Redesigning a minibinder against a MarR family regulator

The target was a MarR family DNA-binding transcriptional regulator from Cupriavidus, or possibly one domain of it.

Target sequence: MDKHDLIDSFDEEWSRVRPDLVTDHVLVLGRILRIRDLAMKASERWLAPHGITWDMFDMIATLRRTGPPFALNPSALSRALLLSSGAMTMRIDRVEKRGLVRREPDPHDRRGTLVVLTQQGLELADAVLTAHFKEANQLLDCLSATERASVAKSLRKILLKLEDPAGDAPANEG

Starting binder sequence: MTEEEKRKKELYLDLADKLYEKVKEAARKDGLLYEIAQRIFYQFDDELGKRFDSLNEEEIVEIYEKYVKLLEKAIEASQ

Predicted structure:
């Protein structure tokens, strides 16, 4: 028994008023856009219990992924977070104010600094990641493992085509 | 680390927190609006980061008020 969502209604309406048009994209792209909107709206909900903002989480997660000693210099952080050097300095100040990172002298560059996760920052990064991944996986509980793999594969095909600079990507195998 | 630099940094930290509260308000309404609000916030950080040494406290407040207005316009336009 298949439930009917609003996107099904849109597809049916368009098929009725313009039966001459191919509307298959409505079922796929319409759902992608709606899911993106709901996911963006929800992202603050999983951050709020931890008292941090997305930009702060982005920095501490980036540092966490580097492995011990969980450190990057500001230039490497700017590249990883796609920020200008000025914006990076401001963000480091905010995250440092909250005790989640600290600046340390860089042992390999006597004029440089490293941005390093504090113990509090490491614990917070792990707590947020654990909660977020658990909630994100629970959102997909309506799908079997096979369905999740199929959706991921299909979305990759679409993404590769859209990111192709030529715009009319060569025929994909698939 | 002058007293002026310290006051400017503390002012920035306070204003950034206030501006981001408006970004959170956008998130409660609409995912696209939230993305737009985050980009406006990043522009605020970028402008302040580039000009910080040359700005006085009044100019920092003026820049903050500009970005508050941009966020409010974006929220109104989402109607």
């Amino acid at each position: 028994m298949d439930k009917h969502d609003l996107i099904d209604s849109f597809d049916e309406e368009w098929s009725r008023v313009r039966p001459d048009l191919v509307t298959d994209h409505v079922l796929v792209l319409g759902r992608i856009l709606r899911i993106r909107d709901l996911a963006m709206k929800a992202s603050e909900r999983w951050l709020a219990p931890h008292g941090i903002t997305w930009d702060m989480f982005d920095m501490i997660a980036t540092l966490r992924r580097t492995g011990p000693p969980f450190a990057l210099n500001p230039s490497a952080l700017s590249r990883a977070l796609l920020l200008s050097s000025g914006a990076m300095t401001m963000r480091i100040d905010r995250v440092e104010k909250r005790g989640l990172v600290r600046r340390e002298p860089d042992p390999h560059d006597r004029r440089g600094t490293l941005v390093v996760l504090t113990q509090q920052g490491l614990e917070l990064a792990d707590a947020v990641l654990t909660a977020h991944f658990k909630e994100a996986n629970q959102l997909l509980d309506c799908l079997s493992a096979t369905e999740r793999a199929s959706v991921a594969k299909s979305l990759r095909k679409i993404l590769l085509k859209l990111e192709d600079p030529a715009g009319d990507a060569p025929a994909n195998e698939g | 680390m002058t007293e002026e630099e310290k006051r400017k940094k503390e002012l920035y930290l306070d204003l950034a927190d206030k501006l981001y509260e408006k970004v959170k308000e956008a998130a409660r309404k609409d995912g696209l609006l939230y993305e737009i609000a985050q980009r406006i916030f990043y522009q605020f950080d970028d402008e302040l980061g580039k000009r910080f040494d040359s700005l006085n406290e009044e100019e920092i407040v003026e820049i903050y008020e500009k970005y508050v207005k941009l966020l409010e316009k974006a929220i109104e336009a989402s109607q």

All structures and binding effects described here were computed rather than measured.

Round 1 combined D30->H in the binder's first helix with G49->P in its second. D30 had sat near the like-charged target D37, and G49 had grazed target G86, A87 and M90. Engineered into the starting design, the pair was predicted to loosen binding sharply. No reliable bound structure emerged. Proline may have disrupted the helix, though neither replacement was tested alone, and both were dropped.

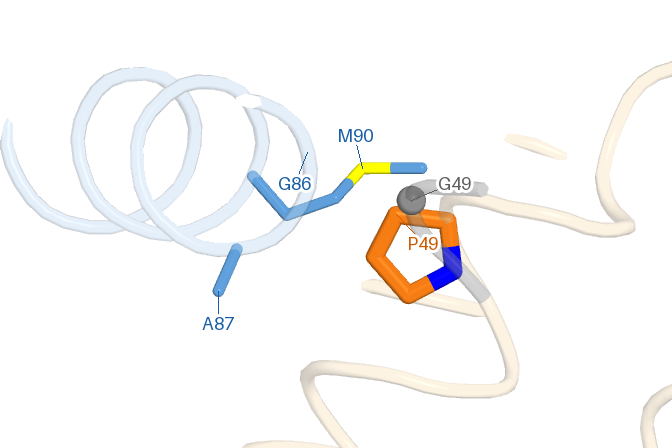
G49->P near target G86, A87 and M90, with the old side chain gray, the new one orange and target residues blue. Only one of the repeated predictions is pictured each time, with dashes for its possible hydrogen bonds; only those that persist from model to model count as bonds in the text.

Round 2 made R28->Y in the first helix, L33->P in the connecting loop and Y42->E in the second helix. R28 had brushed target K41, L33 had no lasting contact, and Y42 had lightly touched target W54, D55 and R91. With these in place, the binder was predicted to outbind the starting design, and it became the running best. Y28 lay against target K41 and R45 and hydrogen-bonded to their backbone, while P33 grazed target D37. E42 rested on target L83 and formed a salt bridge with target R91. Elsewhere, binder Y20 gained a hydrogen bond to target E44, and binder D30 no longer sat close to target D37. Firmer contacts with basic target residues probably helped, but the credit belonged to the set.

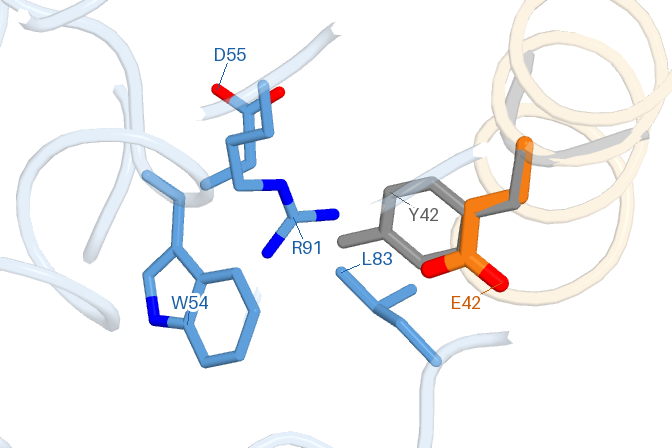
Y42->E with target W54, D55, L83 and R91.

Round 3 paired K24->M in the first helix with D45->T in the second. K24 had skimmed target E44, while D45 had lain against target A87 and M90 and formed a salt bridge with target R94. Where both replacements were made, predicted affinity climbed, and both were kept. M24 packed against target E44, and T45 retained the M90 contact without the salt bridge. Binder D17 also gained a salt bridge to target K97. Uncharged side chains may have fitted these spots better, although their separate effects were unknown.

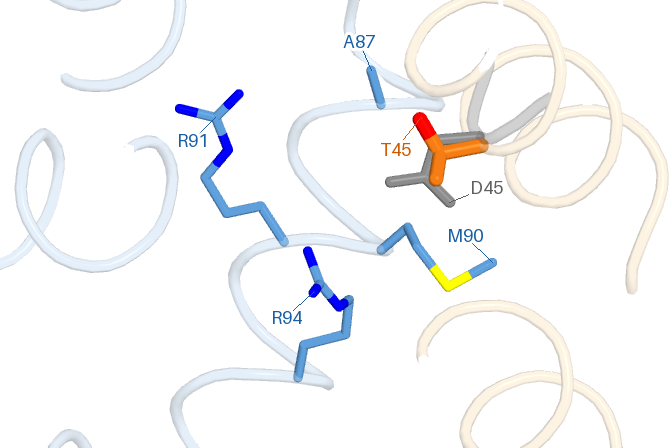
D45->T with target A87, M90, R91 and R94.

Round 4 tried A16->V, M24->R and T45->I. A16, in the first helix, had just reached target R94, while M24 had rested on target E44 and T45 on target M90. According to the structural model, the combination greatly decreased binding, and it was discarded. With no dependable pose to inspect, crowding by the larger side chains was only a possible explanation.

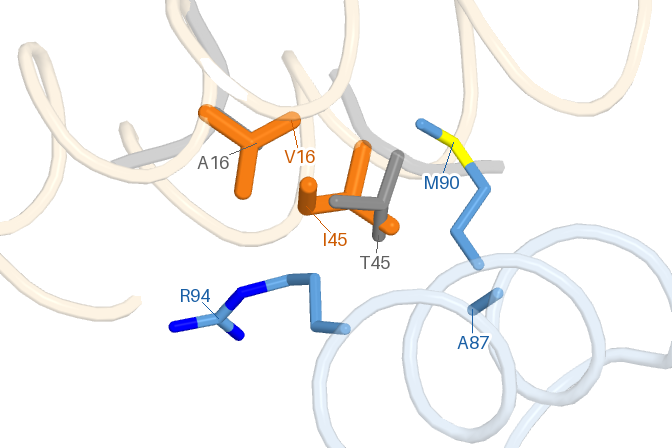
T45->I and A16->V with target A87, M90 and R94.

Round 5 made E10->D at a first-helix position with no lasting target contact. Engineered into the running best, it was predicted to leave binding about the same. D10 also stayed clear of the target, so shortening the acidic side chain presumably mattered little. E10 was retained.

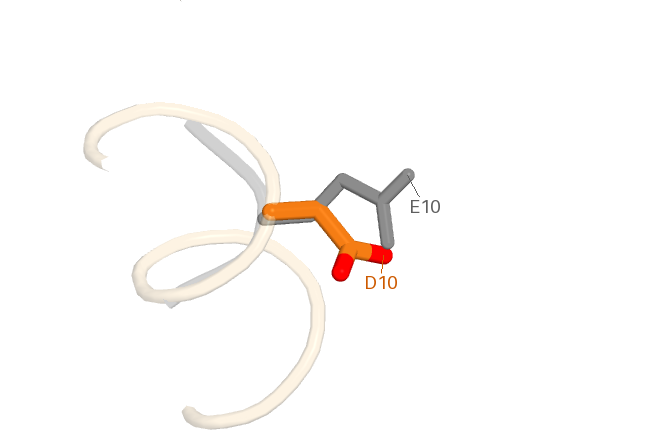
E10->D, with no target residue close enough to be drawn.

Round 6 made F52->R in the second helix. F52 had touched target M90 in the starting design but had no stable contact by this stage. With arginine in place, the binder was predicted to outbind the running best, and the replacement was carried forward. R52 formed a salt bridge with target D93. As this was the only change, the likely explanation was that a long, positive side chain could reach an acid that phenylalanine had left unused.

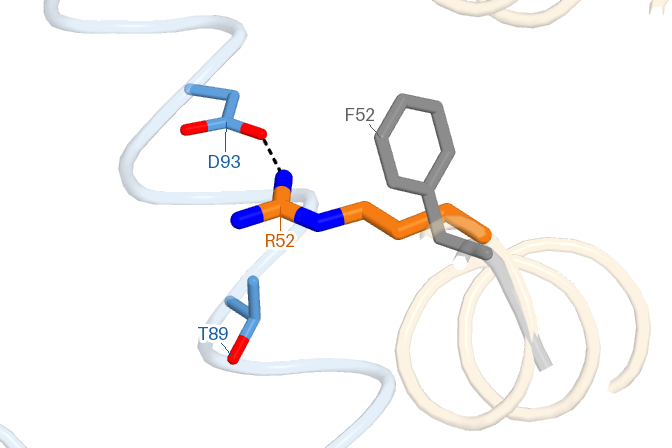
F52->R with target T89 and D93.

Round 7 combined D17->L, Y34->E and E42->M. In the first helix, D17 had formed salt bridges with target R94, K97 and R98. In the second, Y34 had lain across target M40, K41 and E44, hydrogen-bonding to E44 and, through its backbone, to target D37. E42 had paired with target R91. Where these replacements were made, predicted affinity fell steeply, and none was kept. No convincing pose was found. The set removed acids facing basic target residues and put a negative charge near target E44, any of which could have hurt.

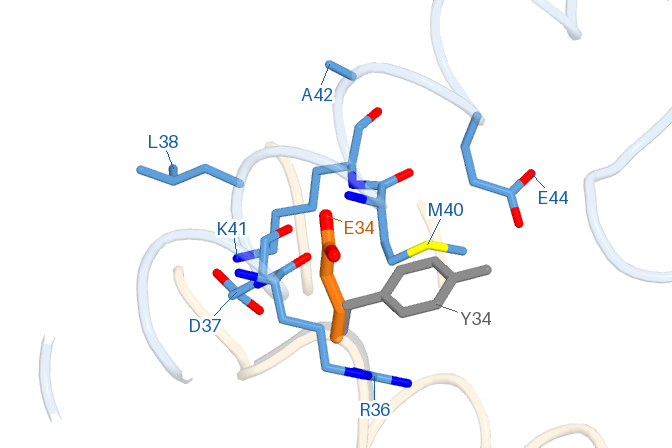
Y34->E laid onto the earlier design's pose, with target R36, D37, L38, M40, K41, A42 and E44.

Round 8 tried D17->K, Y34->F and R52->H. D17 had engaged the target's basic cluster, Y34 the surface around target E44, and R52 the acidic target D93. According to the structural model, these replacements greatly decreased binding, and they were set aside. The complex could not be modelled reliably. Repulsion between binder K17 and the basic cluster was plausible, but the missing tyrosine hydroxyl and arginine could also have contributed.

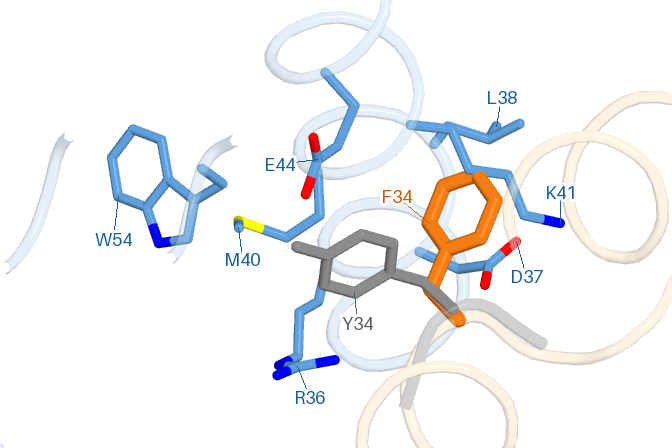
Y34->F laid onto the earlier design's pose, with target R36, D37, L38, M40, K41, E44 and W54.

Round 9 paired T45->I with D46->Y in the second helix. T45 had rested on target M90, and D46 had hydrogen-bonded to target S84. Engineered into the running best, the pair was predicted to loosen binding, so it was not adopted. I45 touched target A87 as well as M90, and Y46 leaned on S84 without the hydrogen bond. Binder E42 also lost its salt bridge to target R91. The added nonpolar contact apparently did not repay the lost polar interactions.

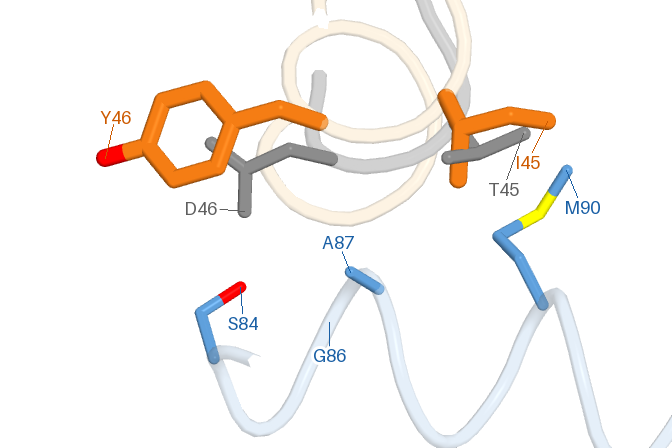
T45->I and D46->Y with target S84, G86, A87 and M90.

Round 10 combined P33->N, Y34->Q and G49->A. P33 had brushed target D37 and K41, Y34 had covered target M40, K41 and E44, and G49 had grazed target G86 and M90. With these in place, the binder was predicted to fall far short of the running best, which stood. There was no trustworthy pose. Possible causes included a floppier loop, the missing aromatic ring and too little room at binder position 49.

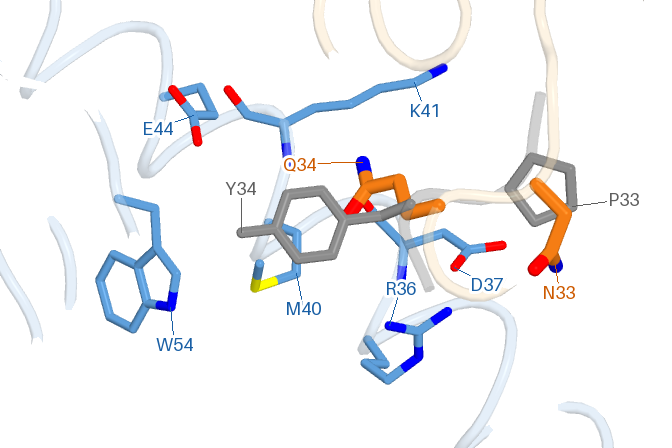
Y34->Q and P33->N with target R36, D37, M40, K41, E44 and W54.

Round 11 made L13->H in the first helix, where leucine had nestled against target D93, R94 and K97. Where this single replacement was made, predicted affinity dropped sharply, and L13 stayed. H13 touched the same residues, but binder D17 lost its salt bridge to target K97. The contacts hardly explained so large a drop. Leucine may have suited the nonpolar stems of these charged side chains better than a polar ring did.

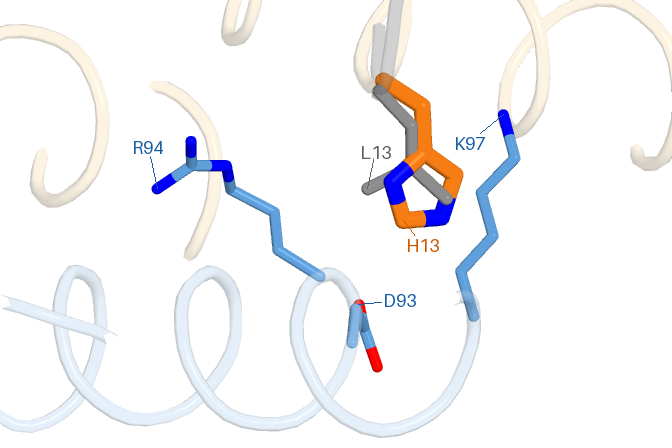
L13->H with target D93, R94 and K97.

Round 12 tried Y12->K, A16->F and T45->W. Y12, in the first helix, had packed against target M90 and hydrogen-bonded to target D93. A16 had grazed target M90 and R94, and T45 had rested on M90. According to the structural model, the set greatly decreased binding, and it was dropped. No credible pose resulted. Bulky rings may have overfilled the space around target M90, though losing Y12 could also have mattered.

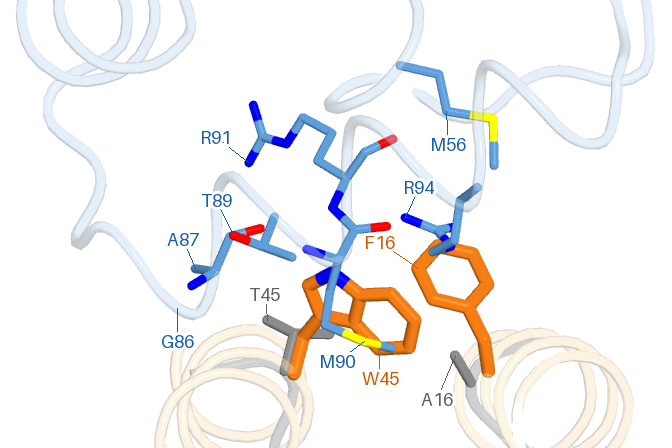
T45->W and A16->F laid onto the earlier design's pose, with target M56, G86, A87, T89, M90, R91 and R94.

Round 13 made Y34->F alone, removing the hydroxyl from the ring that had covered target M40, K41 and E44. Engineered into the running best, it was predicted to loosen binding, and tyrosine was retained. F34 kept only the M40 contact, losing the hydrogen bonds to target E44 and D37, and binder L32 lost its backbone hydrogen bond to target K41. New contacts from binder Q38, E42 and D46 did not compensate. The hydroxyl probably held the ring, and with it the neighboring loop, in position. The predicted loss was smaller than in round 8, suggesting that the other replacements there had added to it.

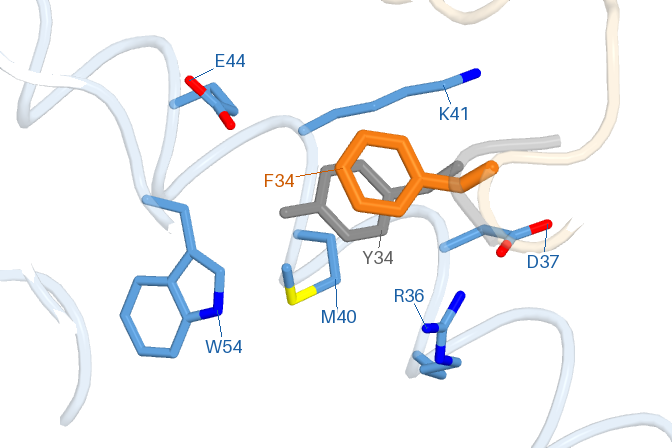
Y34->F with target R36, D37, M40, K41, E44 and W54.

Round 14 made K9->R in the first helix. K9 had touched target D93 while lying near the like-charged target R103. With arginine in place, the binder was predicted to roughly match the running best, and K9 stayed. R9 formed salt bridges with target D93 and E96 but remained close to R103. The contacts did not show why these bridges brought no clear gain.

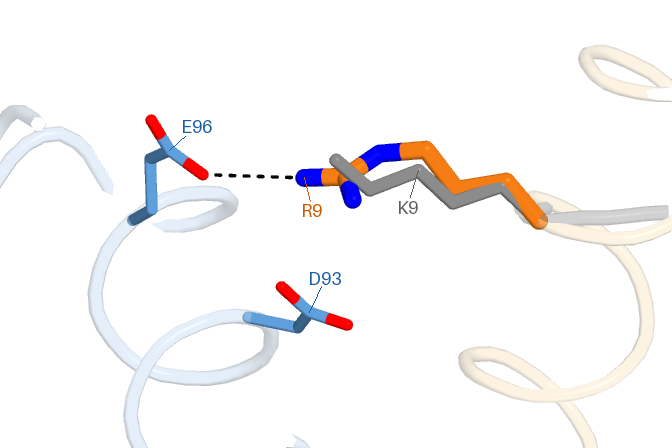
K9->R with target D93 and E96.

Round 15 paired D14->Q in the first helix with R52->Y. D14 had only brushed target K97, whereas R52 had formed a salt bridge with target D93. Where both replacements were made, predicted affinity slipped, and neither was kept. Neither new residue held a lasting target contact. Binder Y12 gained packing against target D93, but binder E42 lost its bridge to target R91. Losing the R52 salt bridge was a likely cause, consistent with round 6, though D14->Q could have contributed.

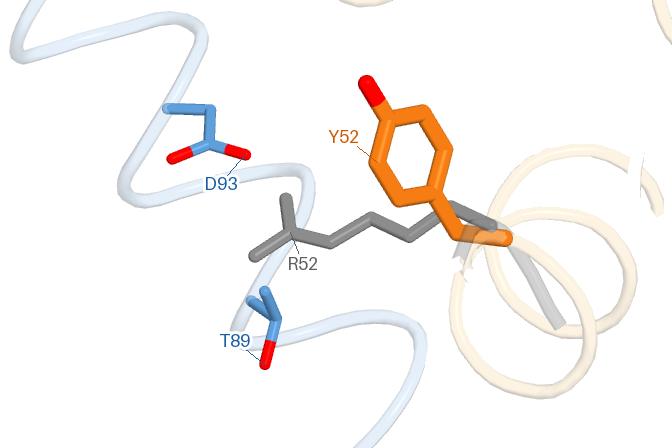
R52->Y with target T89 and D93.

The best design overall came from round 6 and carried K24->M, R28->Y, L33->P, Y42->E, D45->T and F52->R. It was predicted to bind far better than the starting design, with a confidently modelled interface.

Final binder sequence: MTEEEKRKKELYLDLADKLYEKVMEAAYKDGLPYEIAQRIFEQFTDELGKRRDSLNEEEIVEIYEKYVKLLEKAIEASQ

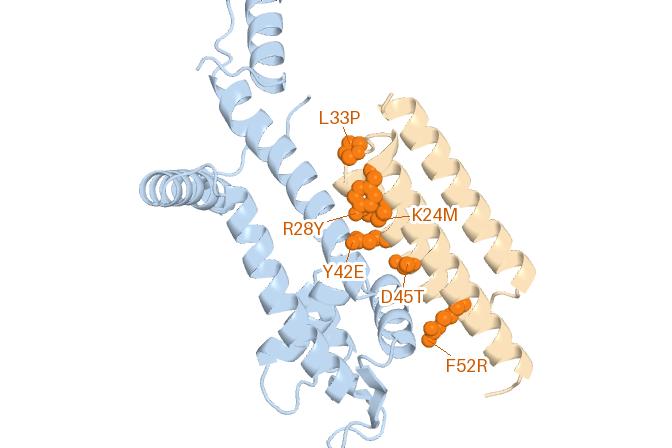
The whole final complex, with the target pale blue, the binder pale orange and side chains that differ from the start shown as orange spheres.

Against this target, the predictions favored close packing combined with matched charges. Single replacements gave the clearest evidence: leucine at binder position 13 against target D93, R94 and K97, tyrosine at 34 with its hydroxyl available to target E44, and arginine at 52 to reach target D93. Combined replacements supported, less directly, acids at binder positions 17 and 42 facing target R94, K97, R98 and R91, and a hydrogen-bonding side chain at 46 for target S84. The best model also placed binder Y20, M24 and Y28 along target K41, E44 and R45, and binder Y12, T45 and L48 around target M90.

The predictions argued against histidine at binder position 13 and against giving up the tyrosine at 34. Larger side chains at 16, 45 and 49 and loss of the acid at 17 also appeared only in designs with weaker predicted binding, though always alongside other changes. Conservative replacements at 9 and 10 were tolerated but offered no predicted advantage.